The target is the bacterial glycine cleavage system H protein.

Target sequence: MKYTESHEWIDLEGSIGTVGVTDYAQKELGDIVYVELPEVGKEVNAGDEIAVLESTKAAADIYAPVSGTIIEVNEVLNDQPEEINISPMDDGWLFKIELKDKDELDQLMSQSEYLETVQ

Starting antibody Fv, each chain numbered sequentially: VH: QVQLLESGGKLVKPGGSLRLSCAASGFTDEKYFEIWIRQAPGKGLEWISYILHDGNIKIYADSLMGRFTISRDNAKNSLYLQMNSLRTEDTAVYYCARAERIRINKIFSLYIIKHWGQGTLVTVSS VL: DIVMTQSPLSLPVTPGEPASISCRSSQSLVNSNGINLLEWYLQKPGQSPQLLIYLGSTRLSGVPDRFSGSGSGTDFTLKISRVEAEDAGVYYCMQNRQPPRTFGGGTKVEIK

Folding the sequences together gives this model.
């Protein structure tokens, strides 16, 4: 599992990465009431703004951790956005991306590196 | 230059209904919440309802129990509060307010109430 | 809900003298980045509230520098270095740490 400075995680299985927000990010937002998910089939570059999480007090912009094509979104979040608070690292995943270039993962942080940035 | 102007406050009997309006002018921000906040006579401020600028999020204080409905008309740049089943405890000055999205770091933004209207008085009495 | 407690309830002040208003929250208002999610408002007589300070200590543009906010966690202070007649009114703190947003009970500043 790899992490970004903007508090996304990506978990790779083959050429497909599952992306969500870290436990730190969901705590900073508070209770999430709305999620703007990307369209399936959208092509993105690493660092592109592709989703938004809204709470009653705050918003977070979500950036693509890698370049690729959005192949799936977690449609449960349309009705149950609180899953991001309850299970940010599991059931609260946001989207799946098919990686264009696996070498981009080498630019991302390990878990221990990430935990040092949020202390 | 920016202005929020409430209207529609008046005397109503318990059980009655009333619709408040808030006209916004001079604003250029695209990301905001609009908010109804009330102040009972001699009391402090109480948040009651707010709506995201595009209407996709509407939030109510639990104490309202579905009696109030917030809405907006983007073409008129106007905010509304429909109040039903009014009670004497709803007697208050009702303010509209606007919370702007302010970036606090690279990722996160916070909604901060920067603008208030002048208020409109609702009196619920027999 | 986070309870906000202000003191004093009433504060008579001679013009030109300092004033200090305390606000205490039932829970910490600091986020993981050390940012205090507390705001101060002034409601002048016959007027609506107006924002003075947000993020614990950041003055809104146009607010005189005689107003300062300080504190962290659960204890916050608004100071007015030299009170002027136009500063009379009721001061409210408000937490923006978690919904529902909640206000303190107010501190009435009166000019003697």
């Amino acid at each position: 599992m790899k992490y970004t400075e903007s508090h996304e995680w990506i978990d790779l299985e083959g050429s497909i990465g599952t992306v969500g927000v870290t436990d730190y990010a969901q705590k900073e937002l508070g209770d999430i009431v709305y999620v703007e998910l990307p369209e399936v089939g959208k092509e993105v570059n690493a660092g592109d703004e592709i989703a938004v999480l809204e709470s009653t007090k705050a918003a977070a912009d979500i950036y693509a951790p890698v370049s690729g094509t959005i192949i799936e979104v977690n449609e449960v979040l349309n009705d149950q956005p609180e899953e991001i608070n309850i299970s940010p690292m599991d059931d609260g995943w946001l989207f799946k991306i098919e990686l264009k270039d696996k070498d981009e993962l080498d630019q991302l942080m390990s878990q221990s590196e990430y935990l040092e940035t949020v202390q | 230059q920016v202005q929020l102007l409430e209207s529609g406050g008046k005397l109503v009997k318990p059980g009655g209904s009333l619709r408040l309006s808030c006209a916004a002018s001079g604003f250029t921000d695209e990301k905001y919440f609009e908010i109804w906040i009330r102040q009972a006579p001699g009391k402090g401020l109480e948040w009651i309802s707010y709506i995201l600028h595009d209407g996709n999020i509407k939030i109510y204080a639990d104490s309202l129990m579905g009696r109030f409905t917030i809405s907006r008309d983007n073409a008129k740049n106007s905010l509304y509060l429909q109040m039903n089943s009014l009670r004497t405890e709803d007697t208050a000055v009702y303010y509209c307010a606007r919370a702007e999205r302010i970036r606090i770091n690279k990722i996160f933004s916070l909604y901060i109430i920067k603008h208030w209207g002048q208020g409109t008085l609702v009196t619920v009495s027999s | 809900d986070i309870v906000m407690t202000q003191s004093p309830l009433s504060l008579p002040v001679t013009p030109g003298e300092p004033a200090s208003i305390s606000c205490r929250s039932s829970q910490s208002l600091v986020n993981s980045n050390g940012i205090n999610l507390l705001e101060w408002y002034l409601q002048k007589p016959g007027q609506s509230p107006q924002l003075l300070i947000y993020l614990g200590s950041t003055r809104l543009s146009g607010v005189p520098d005689r107003f300062s906010g300080s504190g962290s966690g659960t204890d916050f202070t608004l100071k007015i270095s030299r009170v002027e007649a136009e500063d009379a009114g009721v001061y409210y703190c408000m937490q923006n740490r978690q919904p529902p947003r909640t206000f303190g009970g107010g501190t009435k500043v009166e000019i003697k």

Every structure and every effect on binding described here is a computed prediction rather than a measurement.

The first design carries H:R103->I (H: and L: mark the antibody's heavy and light chains; target residues have no prefix). This CDR-H3 arginine forms a salt bridge with the target's D61. The calculation disfavors the mutation, so the starting antibody remains the incumbent, the best design so far. The variant cannot be placed on the target reliably, which leaves loss of the charge pair as only a plausible cause.

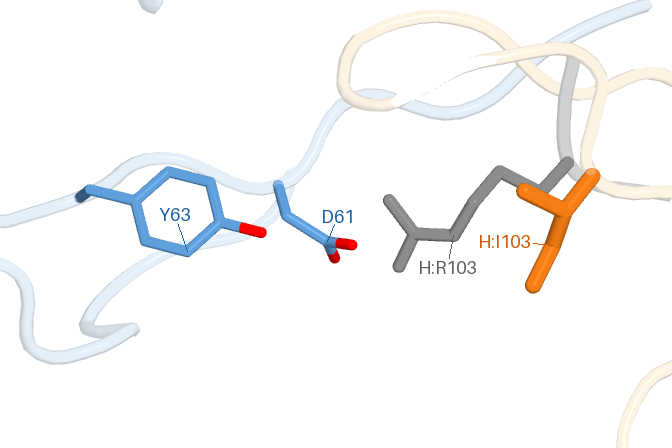
H:R103->I is overlaid on the earlier pose near D61 and Y63, with the old side chain gray, the new one orange and target residues blue. Each close-up shows one of several predicted models, with close polar atoms joined by dashes; the description keeps to bonds found in a majority of the models.

In L:R101->L, the original CDR-L3 arginine hydrogen-bonds to the backbone of T56 and lies against K57. This design is favored and becomes the incumbent. Leucine makes no persistent target contact, but L:N33 gains a backbone hydrogen bond to E28. Removing a positive charge from beside K57 may be worth more than the contacts given up.

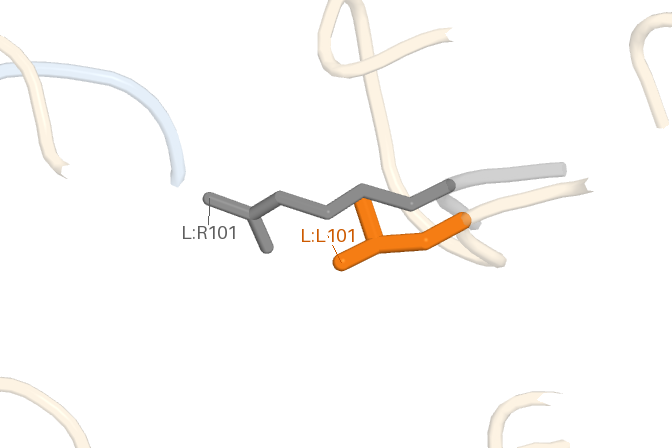
L:R101->L is shown with the old binder overlaid on the new pose and no target residue close enough to draw.

H:R103->K replaces an arginine that, in the incumbent, pairs with both E49 and D61 and hydrogen-bonds to Y63. The calculation is essentially indifferent, and arginine stays. Lysine retains the D61 and Y63 interactions, though not the bridge to E49. Together with the isoleucine result, this suggests that a positive charge near D61 matters more than which residue supplies it.

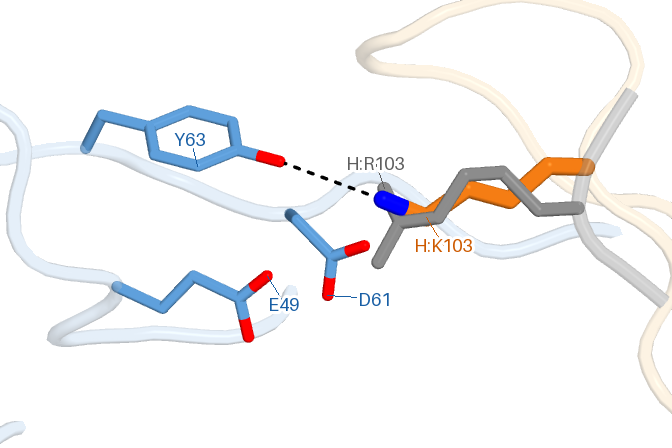
H:R103->K is shown with E49, D61 and Y63.

H:I107->W alters a CDR-H3 isoleucine that touches S6 and A60 while its backbone hydrogen-bonds to that of D61. The calculation strongly favors the design, which takes over as incumbent. Tryptophan keeps those contacts, reaches H7, A25 and E28, and hydrogen-bonds to H7. Nearby, H:Y111 gains a backbone bond with K57. The broad indole ring probably covers a surface that isoleucine only partly fills.

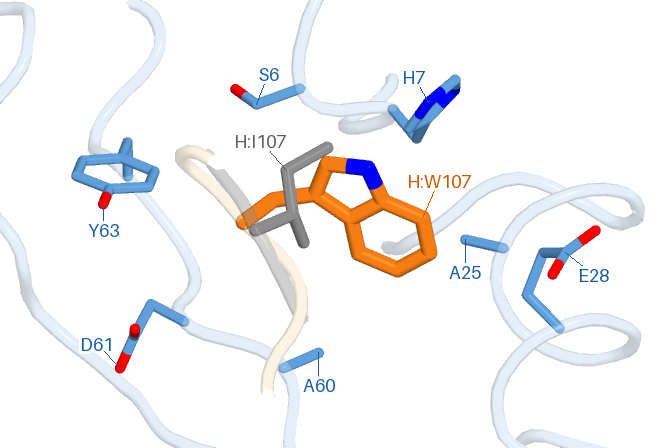
H:I107->W appears among S6, H7, A25, E28, A60, D61 and Y63.

H:E30->K reverses the charge of a CDR-H1 residue that has no lasting contact with the target. The result is about even, and the incumbent stands. Lysine finds no partner either, so the position is probably too remote for its charge to count.

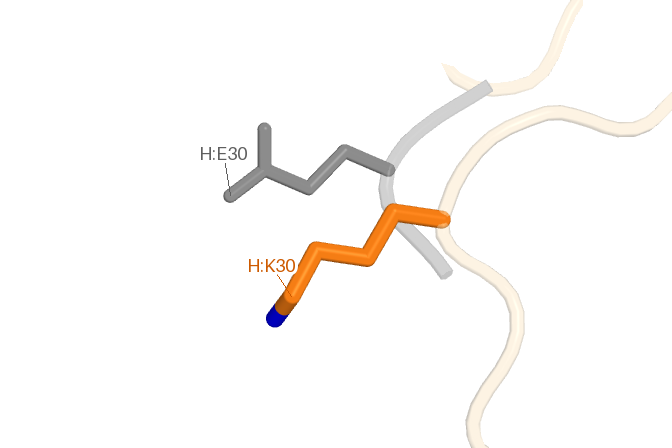
H:E30->K is shown with no target residue near enough to draw.

H:F108->I replaces a CDR-H3 phenylalanine that rests against E28, L29 and A58. The design is disfavored and set aside. Isoleucine reaches only L29, which H:W107 now touches too. The shorter, branched side chain apparently cannot span the gap between the target's helix and the strand bearing A58.

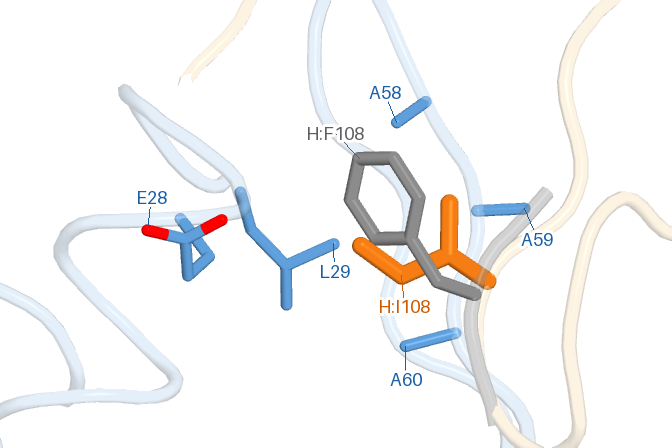
H:F108->I is shown beside E28, L29, A58, A59 and A60.

In H:Y111->V, the CDR-H3 tyrosine hydrogen-bonds to E54, contacts A58 and pairs backbone to backbone with K57. Neither version is clearly favored, so tyrosine is retained. Valine loses the E54 bond but keeps the backbone pairing and touches T56, K57 and A58. Elsewhere H:F33 gains contacts while H:Y50, H:I57 and L:P99 lose some, and the changes may roughly cancel.

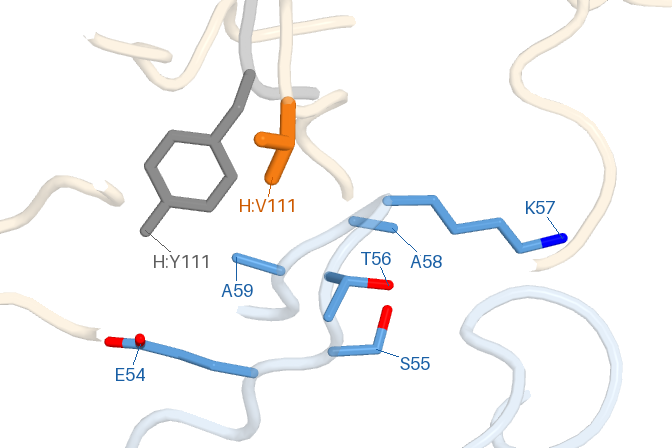
H:Y111->V lies along the target segment from E54 to A59.

H:S109->Y enlarges a CDR-H3 serine whose contact is a main-chain hydrogen bond with A59. The calculation registers little difference, and the mutation is not kept. Tyrosine preserves that bond, leans on A59 and D61, and hydrogen-bonds to D61. However, H:R101 loses its A59 contact and its D61 salt bridge, so one side chain seems merely to take another's place.

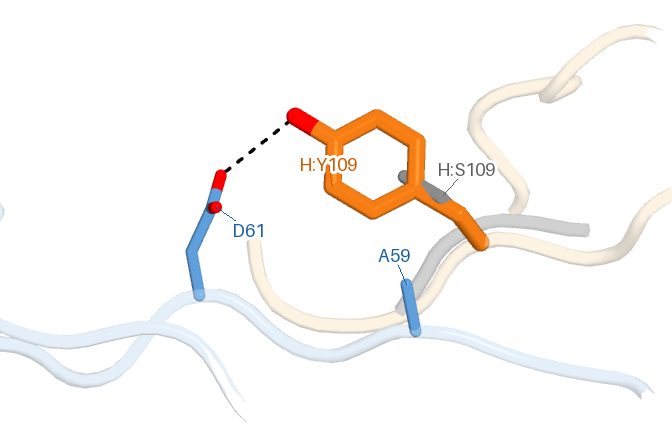
H:S109->Y is shown with A59 and D61.

H:K31->G removes a CDR-H1 side chain that forms a salt bridge with E36. The design comes out about level with the incumbent, which is unchanged. Glycine has no stable target contact, and the bridge between H:R101 and E54 also disappears. The contacts do not explain why these losses are tolerated.

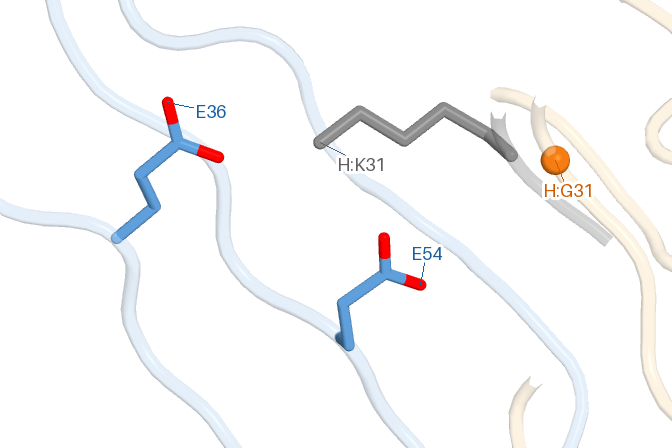
H:K31->G is shown with E36 and E54.

H:F33->W changes a CDR-H1 phenylalanine that only grazes S55 and T56. Strongly favored by the calculation, this design becomes the incumbent. Tryptophan settles against V33, S55 and T56 and hydrogen-bonds to the S55 backbone. L:S32 and L:N96 gain contacts, while H:Y50 loses its bond to T56 and L:P99 loses touch with that residue. The likely advantage is that indole offers both more reach and an NH donor, which phenylalanine lacks.

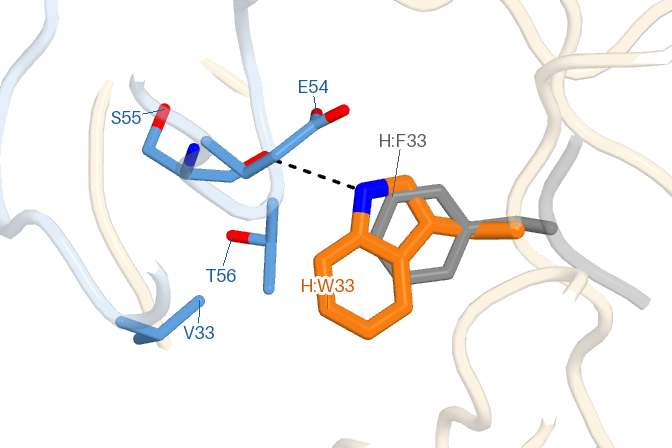
H:F33->W appears beside V33, E54, S55 and T56.

H:W107->I restores the starting residue in place of the tryptophan that contacts S6, H7, A25, E28 and A60. The calculation disfavors the reversion, and tryptophan stays. Isoleucine holds only S6, H7 and the backbone bond with D61, while H:F108 shifts from L29 and A58 toward H7, A25 and A60. The neighboring ring appears to fill the vacated space at the expense of its own contacts.

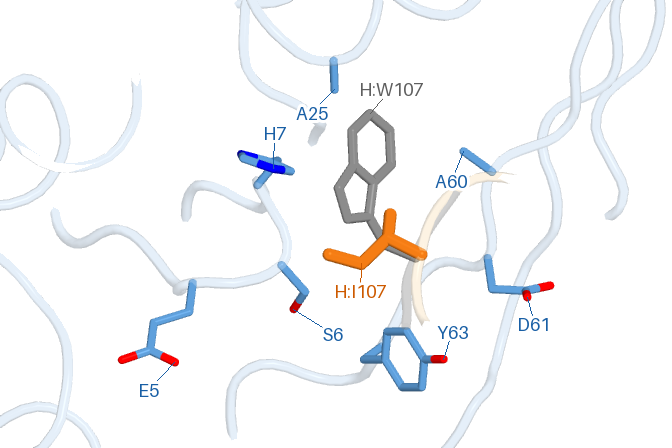
H:W107->I is shown among E5, S6, H7, A25, A60, D61 and Y63.

L:L37->Y replaces a CDR-L1 leucine that lies against K57. The outcome is neutral, leaving leucine in place. Tyrosine touches the same lysine, L:N33 trades its bond to Y24 for one to E28, and L:S32 loses its backbone bond to E28. The added bulk seems to rearrange contacts without a net gain.

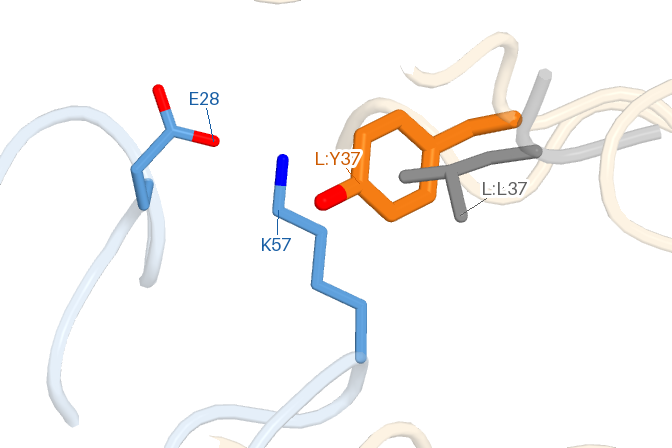
L:L37->Y is shown with E28 and K57.

In H:K106->R, the CDR-H3 lysine rests on Y63 and bonds to it through the backbone. The calculation has no clear preference, so lysine remains. Arginine keeps both interactions and adds a hydrogen bond to the G47 backbone. That bond may contribute little because water could serve the same groups about as well.

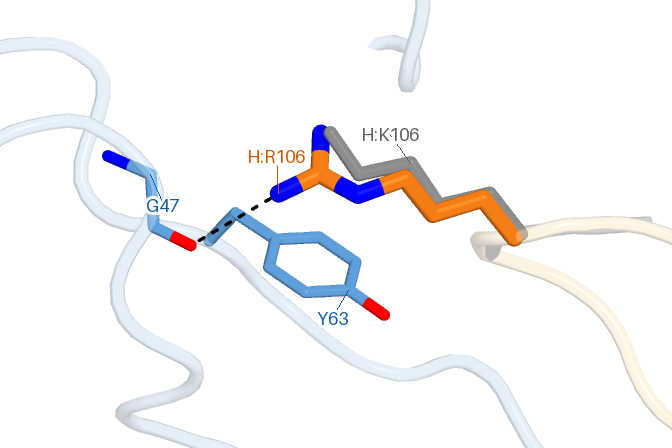
H:K106->R appears next to G47 and Y63.

L:N31->D puts a charge on a CDR-L1 position whose asparagine hydrogen-bonds to E28. The design is neither favored nor disfavored, and it is not carried forward. Aspartate sits near the like charge of E28, and L:R97 loses its backbone bond to K57. A new bond from L:N33 to E28 may partly compensate.

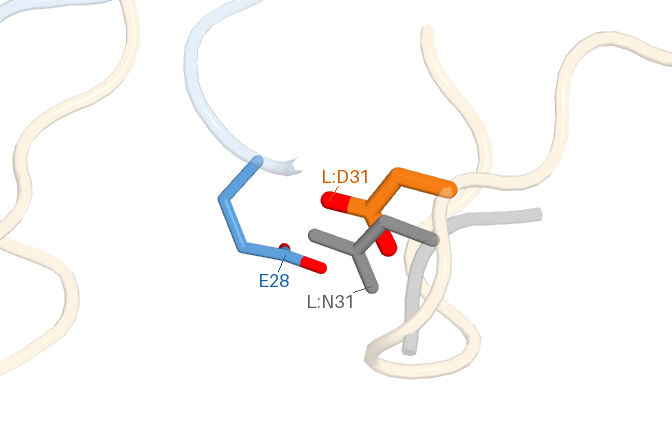
L:N31->D is shown with E28.

H:F108->H substitutes a different ring for the phenylalanine lying across E28, L29 and A58. The mutation is disfavored by the calculation, and phenylalanine is kept. Histidine only brushes those residues and A59, although H:W107 again picks up L29. Since isoleucine is also disfavored, the site probably needs a side chain that is both large and nonpolar.

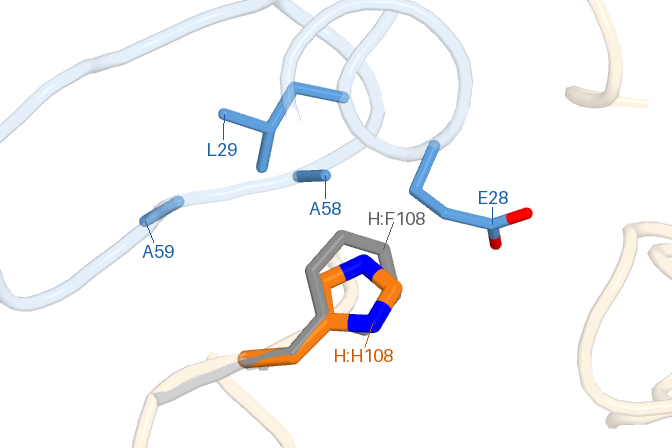
H:F108->H is shown beside E28, L29, A58 and A59.

H:I59->S replaces a CDR-H2 isoleucine in contact with the target's V33. The calculation disfavors this design, and the incumbent holds. Serine makes no consistent contact, H:I57 loses Y34, and H:Y111 loses A59. A small polar residue likely loosens the hydrophobic cluster over V33 and Y34.

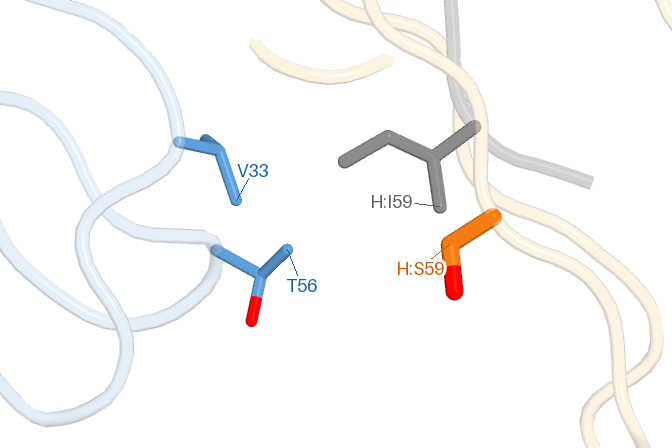
H:I59->S is shown with V33 and T56.

The best design overall is H:F33->W/H:I107->W/L:R101->L. The calculation strongly favors it over the starting antibody, and its interface is predicted with confidence.

Final sequence: VH: QVQLLESGGKLVKPGGSLRLSCAASGFTDEKYWEIWIRQAPGKGLEWISYILHDGNIKIYADSLMGRFTISRDNAKNSLYLQMNSLRTEDTAVYYCARAERIRINKWFSLYIIKHWGQGTLVTVSS VL: DIVMTQSPLSLPVTPGEPASISCRSSQSLVNSNGINLLEWYLQKPGQSPQLLIYLGSTRLSGVPDRFSGSGSGTDFTLKISRVEAEDAGVYYCMQNRQPPLTFGGGTKVEIK

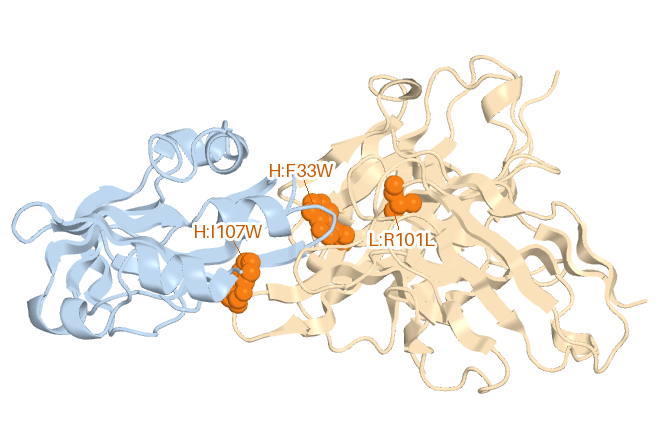
The final complex has the target in pale blue and the binder in pale orange, with side chains that differ from the start as orange spheres.

Against this target, the predictions favor a CDR-H3 whose backbone pairs with K57, A59 and D61 through H:Y111, H:S109 and H:W107. The largest gains come from tryptophans that combine broad packing with a hydrogen bond: H:W107 beside H7, and H:W33 beside S55. The predictions also favor a large nonpolar ring at H:108, a hydrophobic side chain at H:59, a positive charge at H:103 near D61, and leucine over arginine at L:101 near K57.

The changes to avoid are smaller side chains at H:107 and H:108, a small polar residue at H:59, and loss of the charge at H:103. The mutations tried at H:30, H:31, H:106, H:109, H:111, L:31 and L:37 leave predicted binding about the same, even when they add a hydrogen bond, so each new contact must be weighed against whatever it displaces.